Engineer: The target is a methyltransferase type 11 domain-containing protein from Actinomycetota.

Target sequence: MTDQQQPVHTDRRRAESFGGSAGAYDRHRPRYPEPLIAELISGRPRVLDVGAGTGIAAAQLAAAGAQVLAVEPDARMAQVAAAKGIEVEVATFENWQPQGRTFDLVLFAQSFHWVEPTTALQKVLTVLAPAGRLALVWNRIEPTVPTQNDLDTVYSDFMDTARRPSIDTEDTVSPIVEKSGYRVRHMHFLERRHFTTQAYLDMVFTYSNHLTLDPAQRDELRSRLEEKIGDGGVDTKNDALAVICTPVT

Starting minibinder: MSRRRLRNVRARPVTPDIVEGVDEDGDLYYVMLEPDDPELRRQLIAEALVELMDEYGGDLDPADVRILPPDEPVEGDELAPLRERLRAMAEA

The two are predicted to dock like this:
Amino acid sequence: MTDQQQPVHTDRRRAESFGGSAGAYDRHRPRYPEPLIAELISGRPRVLDVGAGTGIAAAQLAAAGAQVLAVEPDARMAQVAAAKGIEVEVATFENWQPQGRTFDLVLFAQSFHWVEPTTALQKVLTVLAPAGRLALVWNRIEPTVPTQNDLDTVYSDFMDTARRPSIDTEDTVSPIVEKSGYRVRHMHFLERRHFTTQAYLDMVFTYSNHLTLDPAQRDELRSRLEEKIGDGGVDTKNDALAVICTPVT
Amino acid sequence: MSRRRLRNVRARPVTPDIVEGVDEDGDLYYVMLEPDDPELRRQLIAEALVELMDEYGGDLDPADVRILPPDEPVEGDELAPLRERLRAMAEA
Repeated sequence: MTDQQQPVHTDRRRAESFGGSAGAYDRHRPRYPEPLIAELISGRPRVLDVGAGTGIAAAQLAAAGAQVLAVEPDARMAQVAAAKGIEVEVATFENWQPQGRTFDLVLFAQSFHWVEPTTALQKVLTVLAPAGRLALVWNRIEPTVPTQNDLDTVYSDFMDTARRPSIDTEDTVSPIVEKSGYRVRHMHFLERRHFTTQAYLDMVFTYSNHLTLDPAQRDELRSRLEEKIGDGGVDTKNDALAVICTPVT
Repeated sequence: MSRRRLRNVRARPVTPDIVEGVDEDGDLYYVMLEPDDPELRRQLIAEALVELMDEYGGDLDPADVRILPPDEPVEGDELAPLRERLRAMAEA
């Protein structure tokens, strides 16, 4: 199951559910592939990590030598990021005050869906340094054995399995970004991973569409998925997408 | 989702475990290969790319893959810094 996040700039309930389990989120969310981080780190950039959550991407970038400022609206998530040594300002990107600062890289790692894109993209232009870049990044992890279709015999009782927008992310996002004054380039970082049954379930139950289920439904879904997967675990593929954006002007 | 036909993919070994691919449209692919026999895997790179791209919805024929030497020069090569960094990371 890929992380299927819907646009939530108007859905406070989804945003607030992440803060209630910040520790579990941090432990079980996937990291980003090292080659993707290597692409972002060129030149030891000053990085603005927008919607940093618990600081997963920020910590990888800082370990690779970047100077990272995180902006995160949820204080509990921000506390986890700060505990890793990441400088964090608690704010929505909309309300965050640049105060004349500029950045070599502005990053939305699994977070672009949380903002209104037109306004956010204009604000990014005001904080990019000369030759600076915007990067929009997603892990797109899907089970291969068992397949998503196999697991959907369970999921279909709990959520709409026909609506999986992450498959077309670059086709839906790139026109919006280009219309806002950027040129885009798509980079794909392809990897396979095996998860134990519990590790796979721990990961997908950090996803917003799982966290917003009623607790009883969420527990039942987990139990039925555990039975369906069995003891053999889950093979997965990841298409980690980076949409690298440069201002045309 | 319809399958995307990939053509004229230039594949370059970057490290024993990473292959860089560039298709004719300029889309960039960094494929992390599972290491169990690096020499054999390099010999089978085109087949590994075809299998992996198929899983991601790409329709790639092995005949459409051109394997480049690791140090093959490219004019205006914007990917050289990334390759150099990945190689340095693998040597550390």

Analyst: Every structure and effect discussed here is a model's prediction, unverified by measurement.

Engineer: Does p.Val50Ala leave the binder's affinity intact?

Analyst: No, predicted affinity drops. Binder Val50, in helix 2, has no steady target contact, yet alanine leaves the complex without a reliable pose. The contacts don't explain why. The starting binder remains the parent sequence, the best so far.

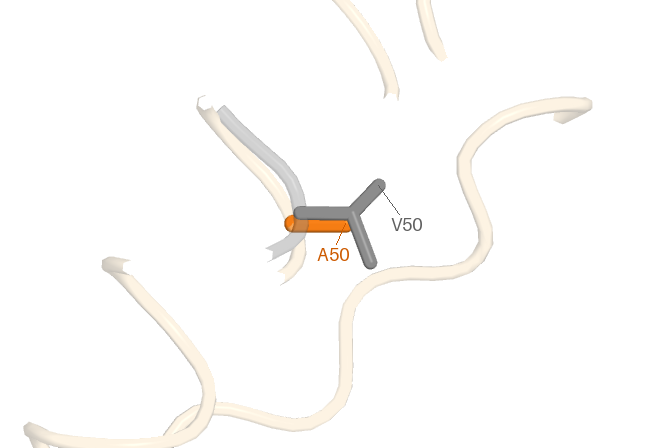
The site of p.Val50Ala, with the old side chain gray and the new one orange; target residues, blue in these close-ups, are too distant to appear. Each close-up shows one of several predicted models, with close polar atoms joined by dashes; a bond that most other predictions lack is treated as absent in the text.

Engineer: What do p.Tyr30Leu, p.Val31Leu and p.Leu86Ile together do to binding?

Analyst: Decline, and a steep one, by prediction. In the parent, binder Tyr30 of strand 3 rests against target Met187 and Phe189 and forms backbone hydrogen bonds with target His188 and Leu190. Binder Val31 touches target Leu190, and binder Leu86, in helix 3, touches target Pro35. No convincing pose survives. Reshaped side chains may spoil the fit around the paired strands, but no single mutation can be blamed.

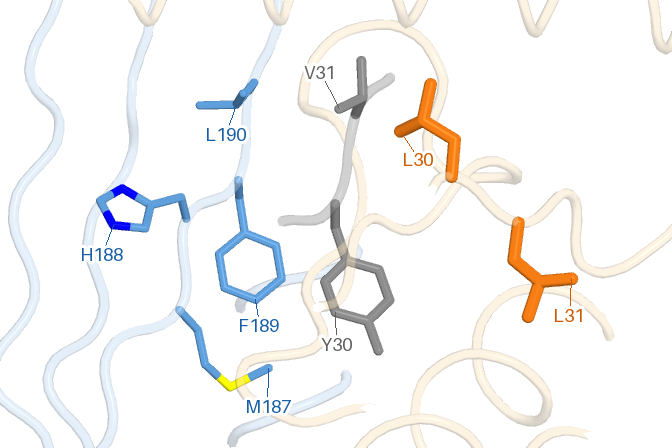
p.Tyr30Leu and p.Val31Leu, laid onto the parent's pose beside target Met187 through Leu190.

Engineer: Is the binder improved by p.Arg85Glu with p.Leu86Ser?

Analyst: It appears not; predicted binding is far worse, with no dependable placement. In helix 3, binder Arg85 originally lies against target Ala38 and Ile41, and binder Leu86 against target Pro35. A reversed charge and a small polar side chain plausibly suit this nonpolar patch poorly.

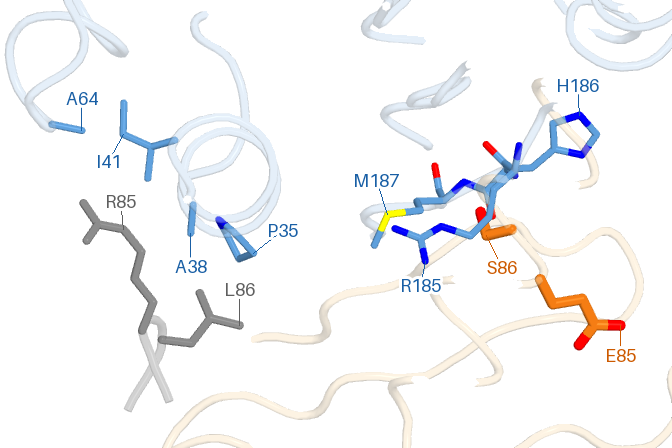
p.Arg85Glu and p.Leu86Ser, laid onto the parent's pose near target Pro35, Ala38 and Ile41.

Engineer: If built, would a design with p.Tyr30Leu, p.Glu34Asp and p.Glu55Ser beat the parent sequence?

Analyst: Probably not; it is predicted to fall far short, and its pose is uncertain. The binder gives up the Tyr30 ring and shortens loop residue Glu34, which only grazes target Arg192. It also loses Glu55 in helix 2, which forms a salt bridge with that arginine and a backbone hydrogen bond to target Lys237. Serine cannot supply the charge, though the three effects can't be separated.

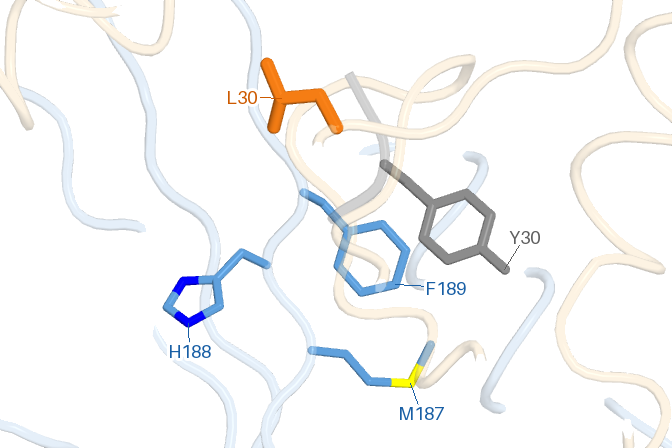
p.Tyr30Leu, laid onto the parent's pose beside target Met187, His188 and Phe189.

Engineer: Is affinity unchanged by p.Ala46Pro?

Analyst: No, predicted affinity actually rises sharply. Binder position 46, in helix 2, makes no steady target contact before or after. Elsewhere, binder Met1 now touches target Asp239, and binder Arg4 forms a salt bridge with it, despite approaching the like-charged target Arg140. Binder Tyr56 stops packing against target Asn238. Proline restricts the backbone, so it may help indirectly by adjusting the fold. This design becomes the parent sequence.

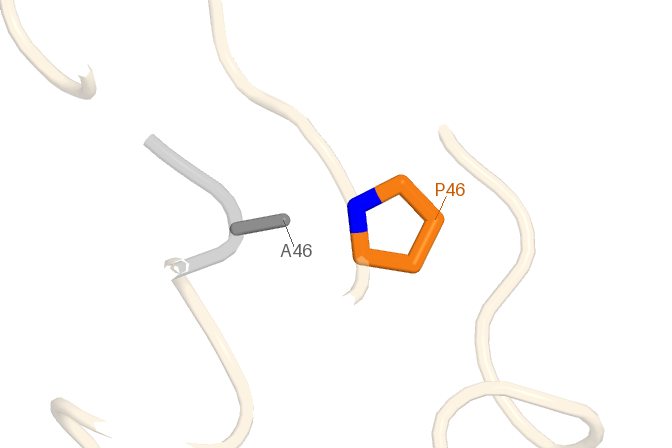
The site of p.Ala46Pro, with no target residue close enough to draw.

Engineer: Give me a verdict on the effect of p.Pro13Ala, p.Glu55Phe and p.Ala63Glu together.

Analyst: Decline, the model predicts. Binder positions 13, in strand 1, and 63, in a loop, have no lasting target contact either way. Binder Phe55 leans on target Lys237 but loses glutamate's hydrogen bond and its salt bridge to target Arg192. Binder Met1 and Arg4 also let go of target Asp239. The lost charge pairs are a plausible cause.

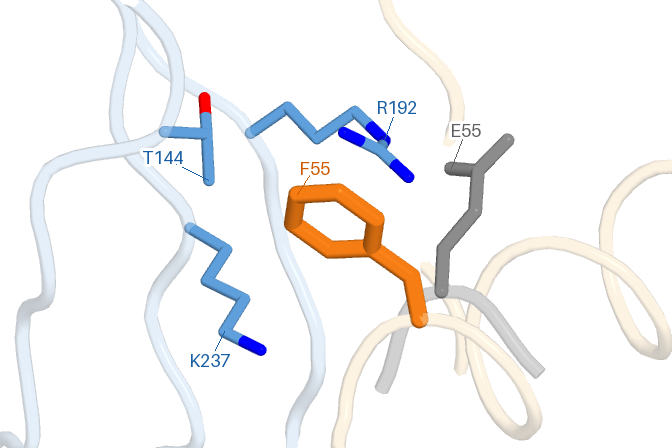
p.Glu55Phe with target Thr144, Arg192 and Lys237.

Engineer: Do p.Pro38Val, p.Pro46Ala and p.Ala63Glu improve the binder?

Analyst: It appears not; modelled binding worsens greatly, and no trustworthy pose emerges. None of these binder positions, in helix 1, helix 2 and a loop respectively, steadily touches the target in the parent. Undoing the helpful Pro46 is the obvious suspect, but it isn't isolated here.

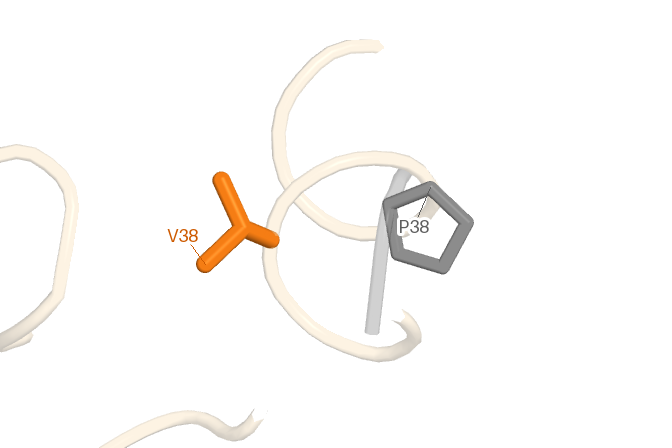
The site of p.Pro38Val, with no target residue in range.

Engineer: Would a design carrying p.Arg4His and p.Tyr29Asp outbind the parent sequence?

Analyst: Probably not; it is expected to bind far more weakly and has no settled pose. In the parent, binder loop residue Arg4 forms salt bridges with target Glu170 and Asp239, while binder Tyr29 in strand 3 lies against target His188. Histidine is shorter and mostly neutral, and aspartate has no ring to pack, so either loss could matter.

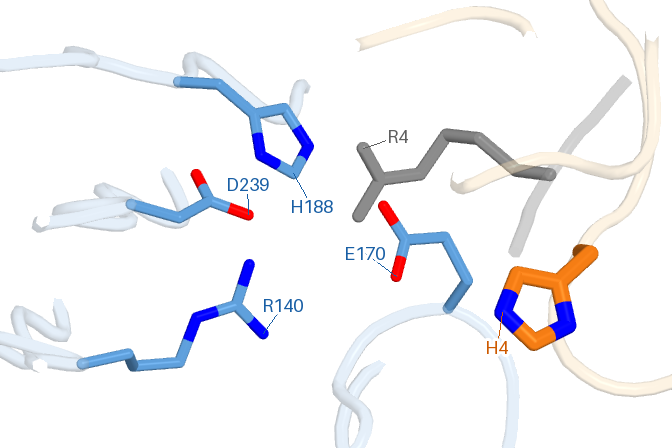
p.Arg4His with target Arg140, Glu170, His188 and Asp239.

Engineer: Does affinity hold with p.Asp37Glu, p.Met53Arg and p.Leu82His?

Analyst: No, predicted affinity plunges. Binder loop position 37 loses its salt bridge to target Arg192. In helix 2, binder Met53 covers target Leu190, whereas arginine merely brushes target Asp239. In helix 3, binder His82 keeps leucine's contact with target Glu39 but not with Ala38, and the binder's N-terminus releases target Asp239. New contacts, including binder Glu51 with target Arg192 and binder Leu52 with target Leu190, apparently don't compensate.

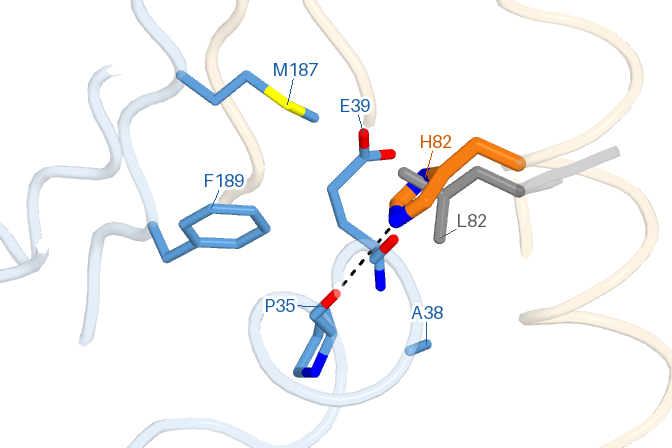
p.Leu82His with target Pro35, Ala38, Glu39, Met187 and Phe189.

Engineer: What is the consequence of p.Glu55Phe alone?

Analyst: Decline, and the predicted loss is large. The ring meets target Lys237 and Asn238, but the hydrogen bond to Lys237 and the salt bridge to target Arg192 disappear. Binder Glu51 picks up that arginine, yet binder Tyr56 leaves target Leu190, and binder Met1 and Arg4 leave target Asp239. Extra bulk seems a poor substitute for this charge. The contacts don't clearly explain why the earlier combination suffers less.

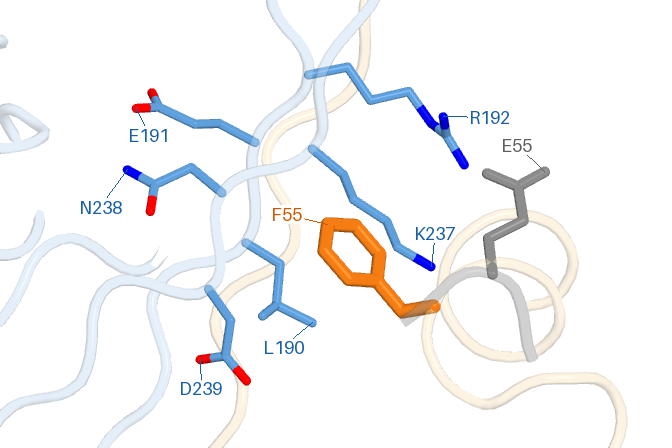
p.Glu55Phe with target Leu190 through Arg192 and Lys237 through Asp239.

Engineer: Is the binder improved by p.Glu55Asp?

Analyst: It appears not; predicted binding barely changes. Binder Asp55 keeps both the salt bridge to target Arg192 and the backbone hydrogen bond to target Lys237, and also packs against the arginine. Negative charge seems to matter more here than length. The parent sequence keeps Glu55.

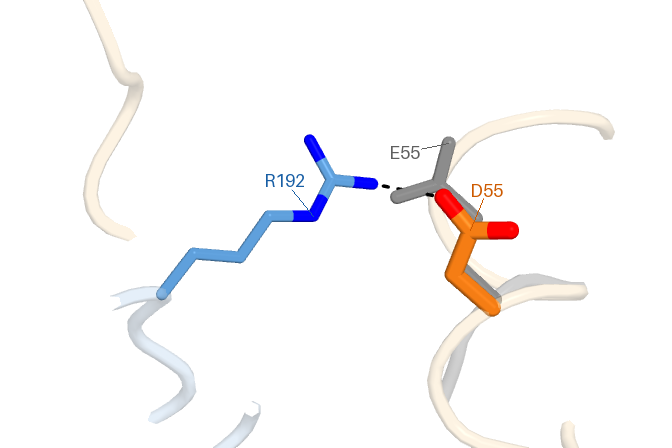
p.Glu55Asp beside target Arg192.

Engineer: Assuming p.Arg85Val were built, would it beat the parent sequence?

Analyst: Probably not; it is predicted to fall short. In this parent, binder Arg85 hydrogen-bonds to the backbone of target Ala38 and rests against target Ser42. Valine hardly reaches Ala38 and has no side-chain hydrogen-bond donor, suggesting that this position needs both reach and a donor.

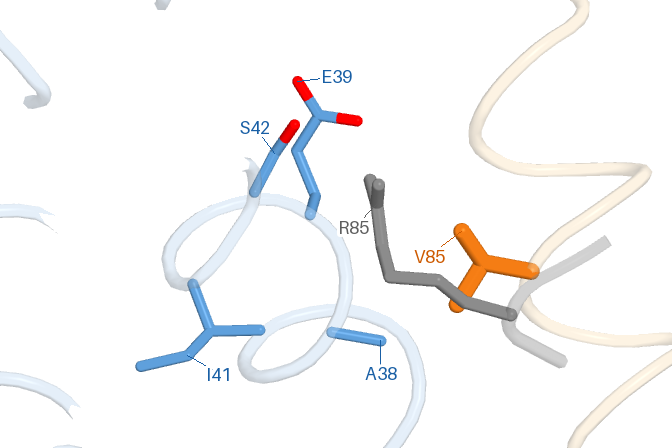
p.Arg85Val with target Ala38, Glu39, Ile41 and Ser42.

Engineer: Does p.Leu82Arg leave affinity intact?

Analyst: No, computed affinity drops heavily. Binder Leu82 fits against target Ala38 and Glu39. Arginine gains a salt bridge with Glu39 and touches target Met187, but abandons Ala38, as histidine does. A charged group probably costs more in this partly nonpolar site than the salt bridge repays.

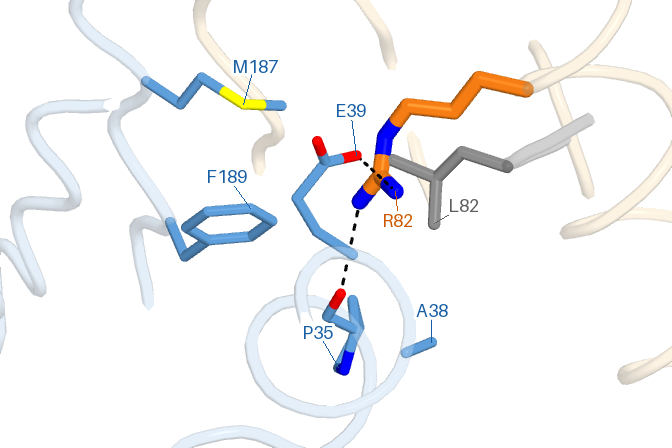
p.Leu82Arg with target Pro35, Ala38, Glu39, Met187 and Phe189.

Engineer: What verdict describes the effect of p.Pro38Val with p.Pro69Glu?

Analyst: Improvement, according to the prediction. Neither binder position, 38 in helix 1 or 69 in a loop, holds a target contact before or after, so the interface doesn't explain the gain. Val38 is evidently tolerated in this design, which retains Pro46, but neither mutation earns sole credit. Both enter the parent sequence.

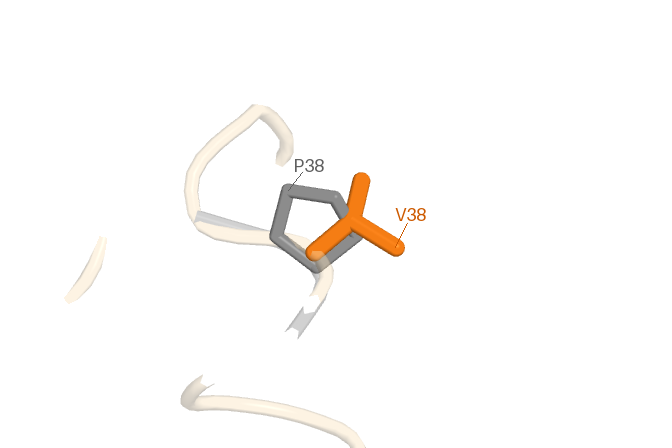
The site of p.Pro38Val, too far from the target for any of its residues to appear.

Engineer: Is the binder improved by p.Val50Ala, p.Gly58Thr and p.Leu79Gly?

Analyst: It appears so; predicted binding strengthens, and all three are kept. These binder positions, in helix 2, a loop and helix 3, make no steady target contact. However, binder Tyr56 gains packing against target Arg192 and binder Leu82 against target Phe189, while binder Leu28 loses its contact with target Arg185. The helices may settle slightly differently. Since p.Val50Ala alone hurts the starting design, its effect may depend on the surrounding sequence.

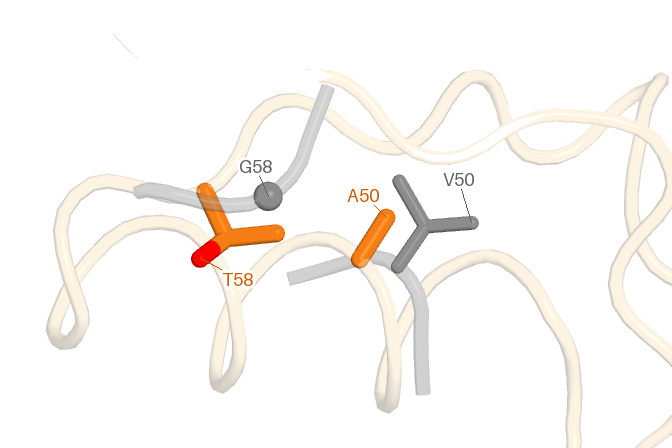
The sites of p.Val50Ala and p.Gly58Thr, with no target residue near enough to show.

Engineer: Which design is best overall?

Analyst: This last one, which has a confidently modelled interface and is predicted to bind far better than the start. It carries p.Pro38Val, p.Ala46Pro, p.Val50Ala, p.Gly58Thr, p.Pro69Glu and p.Leu79Gly.

Final sequence: MSRRRLRNVRARPVTPDIVEGVDEDGDLYYVMLEPDDVELRRQLIPEALAELMDEYGTDLDPADVRILEPDEPVEGDEGAPLRERLRAMAEA

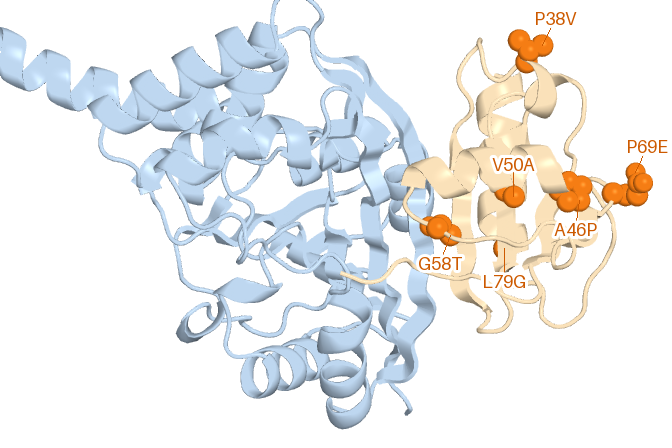
The final complex, with the target pale blue, the binder pale orange and side chains that differ from the start as orange spheres.

Engineer: What does this target want from a binder?

Analyst: The predictions favor a strand, binder Leu28 through Met32, whose backbone pairs with target His186, His188 and Leu190. Aromatic and nonpolar side chains cover that surface: binder Tyr29 on target His188, Tyr30 on target Met187 and Phe189, and Val31, Met32, Met53 and Tyr56 around target Leu190.

Complementary charges surround it. An acid at binder position 55, glutamate or aspartate, joins binder Asp37 at target Arg192. Binder Glu78 pairs with target Arg185, and binder Arg4 with target Asp239. Against the target helix spanning Glu34 to Glu39, the models favor nonpolar binder Leu82, Leu86 and Met89, plus the long, hydrogen-bonding Arg85.

They disfavor phenylalanine at binder position 55, arginine at 82 and valine at 85. Every retained mutation lies outside the steady contacts, so the predictions favor preserving these interface side chains and tuning the fold behind them, keeping Pro46.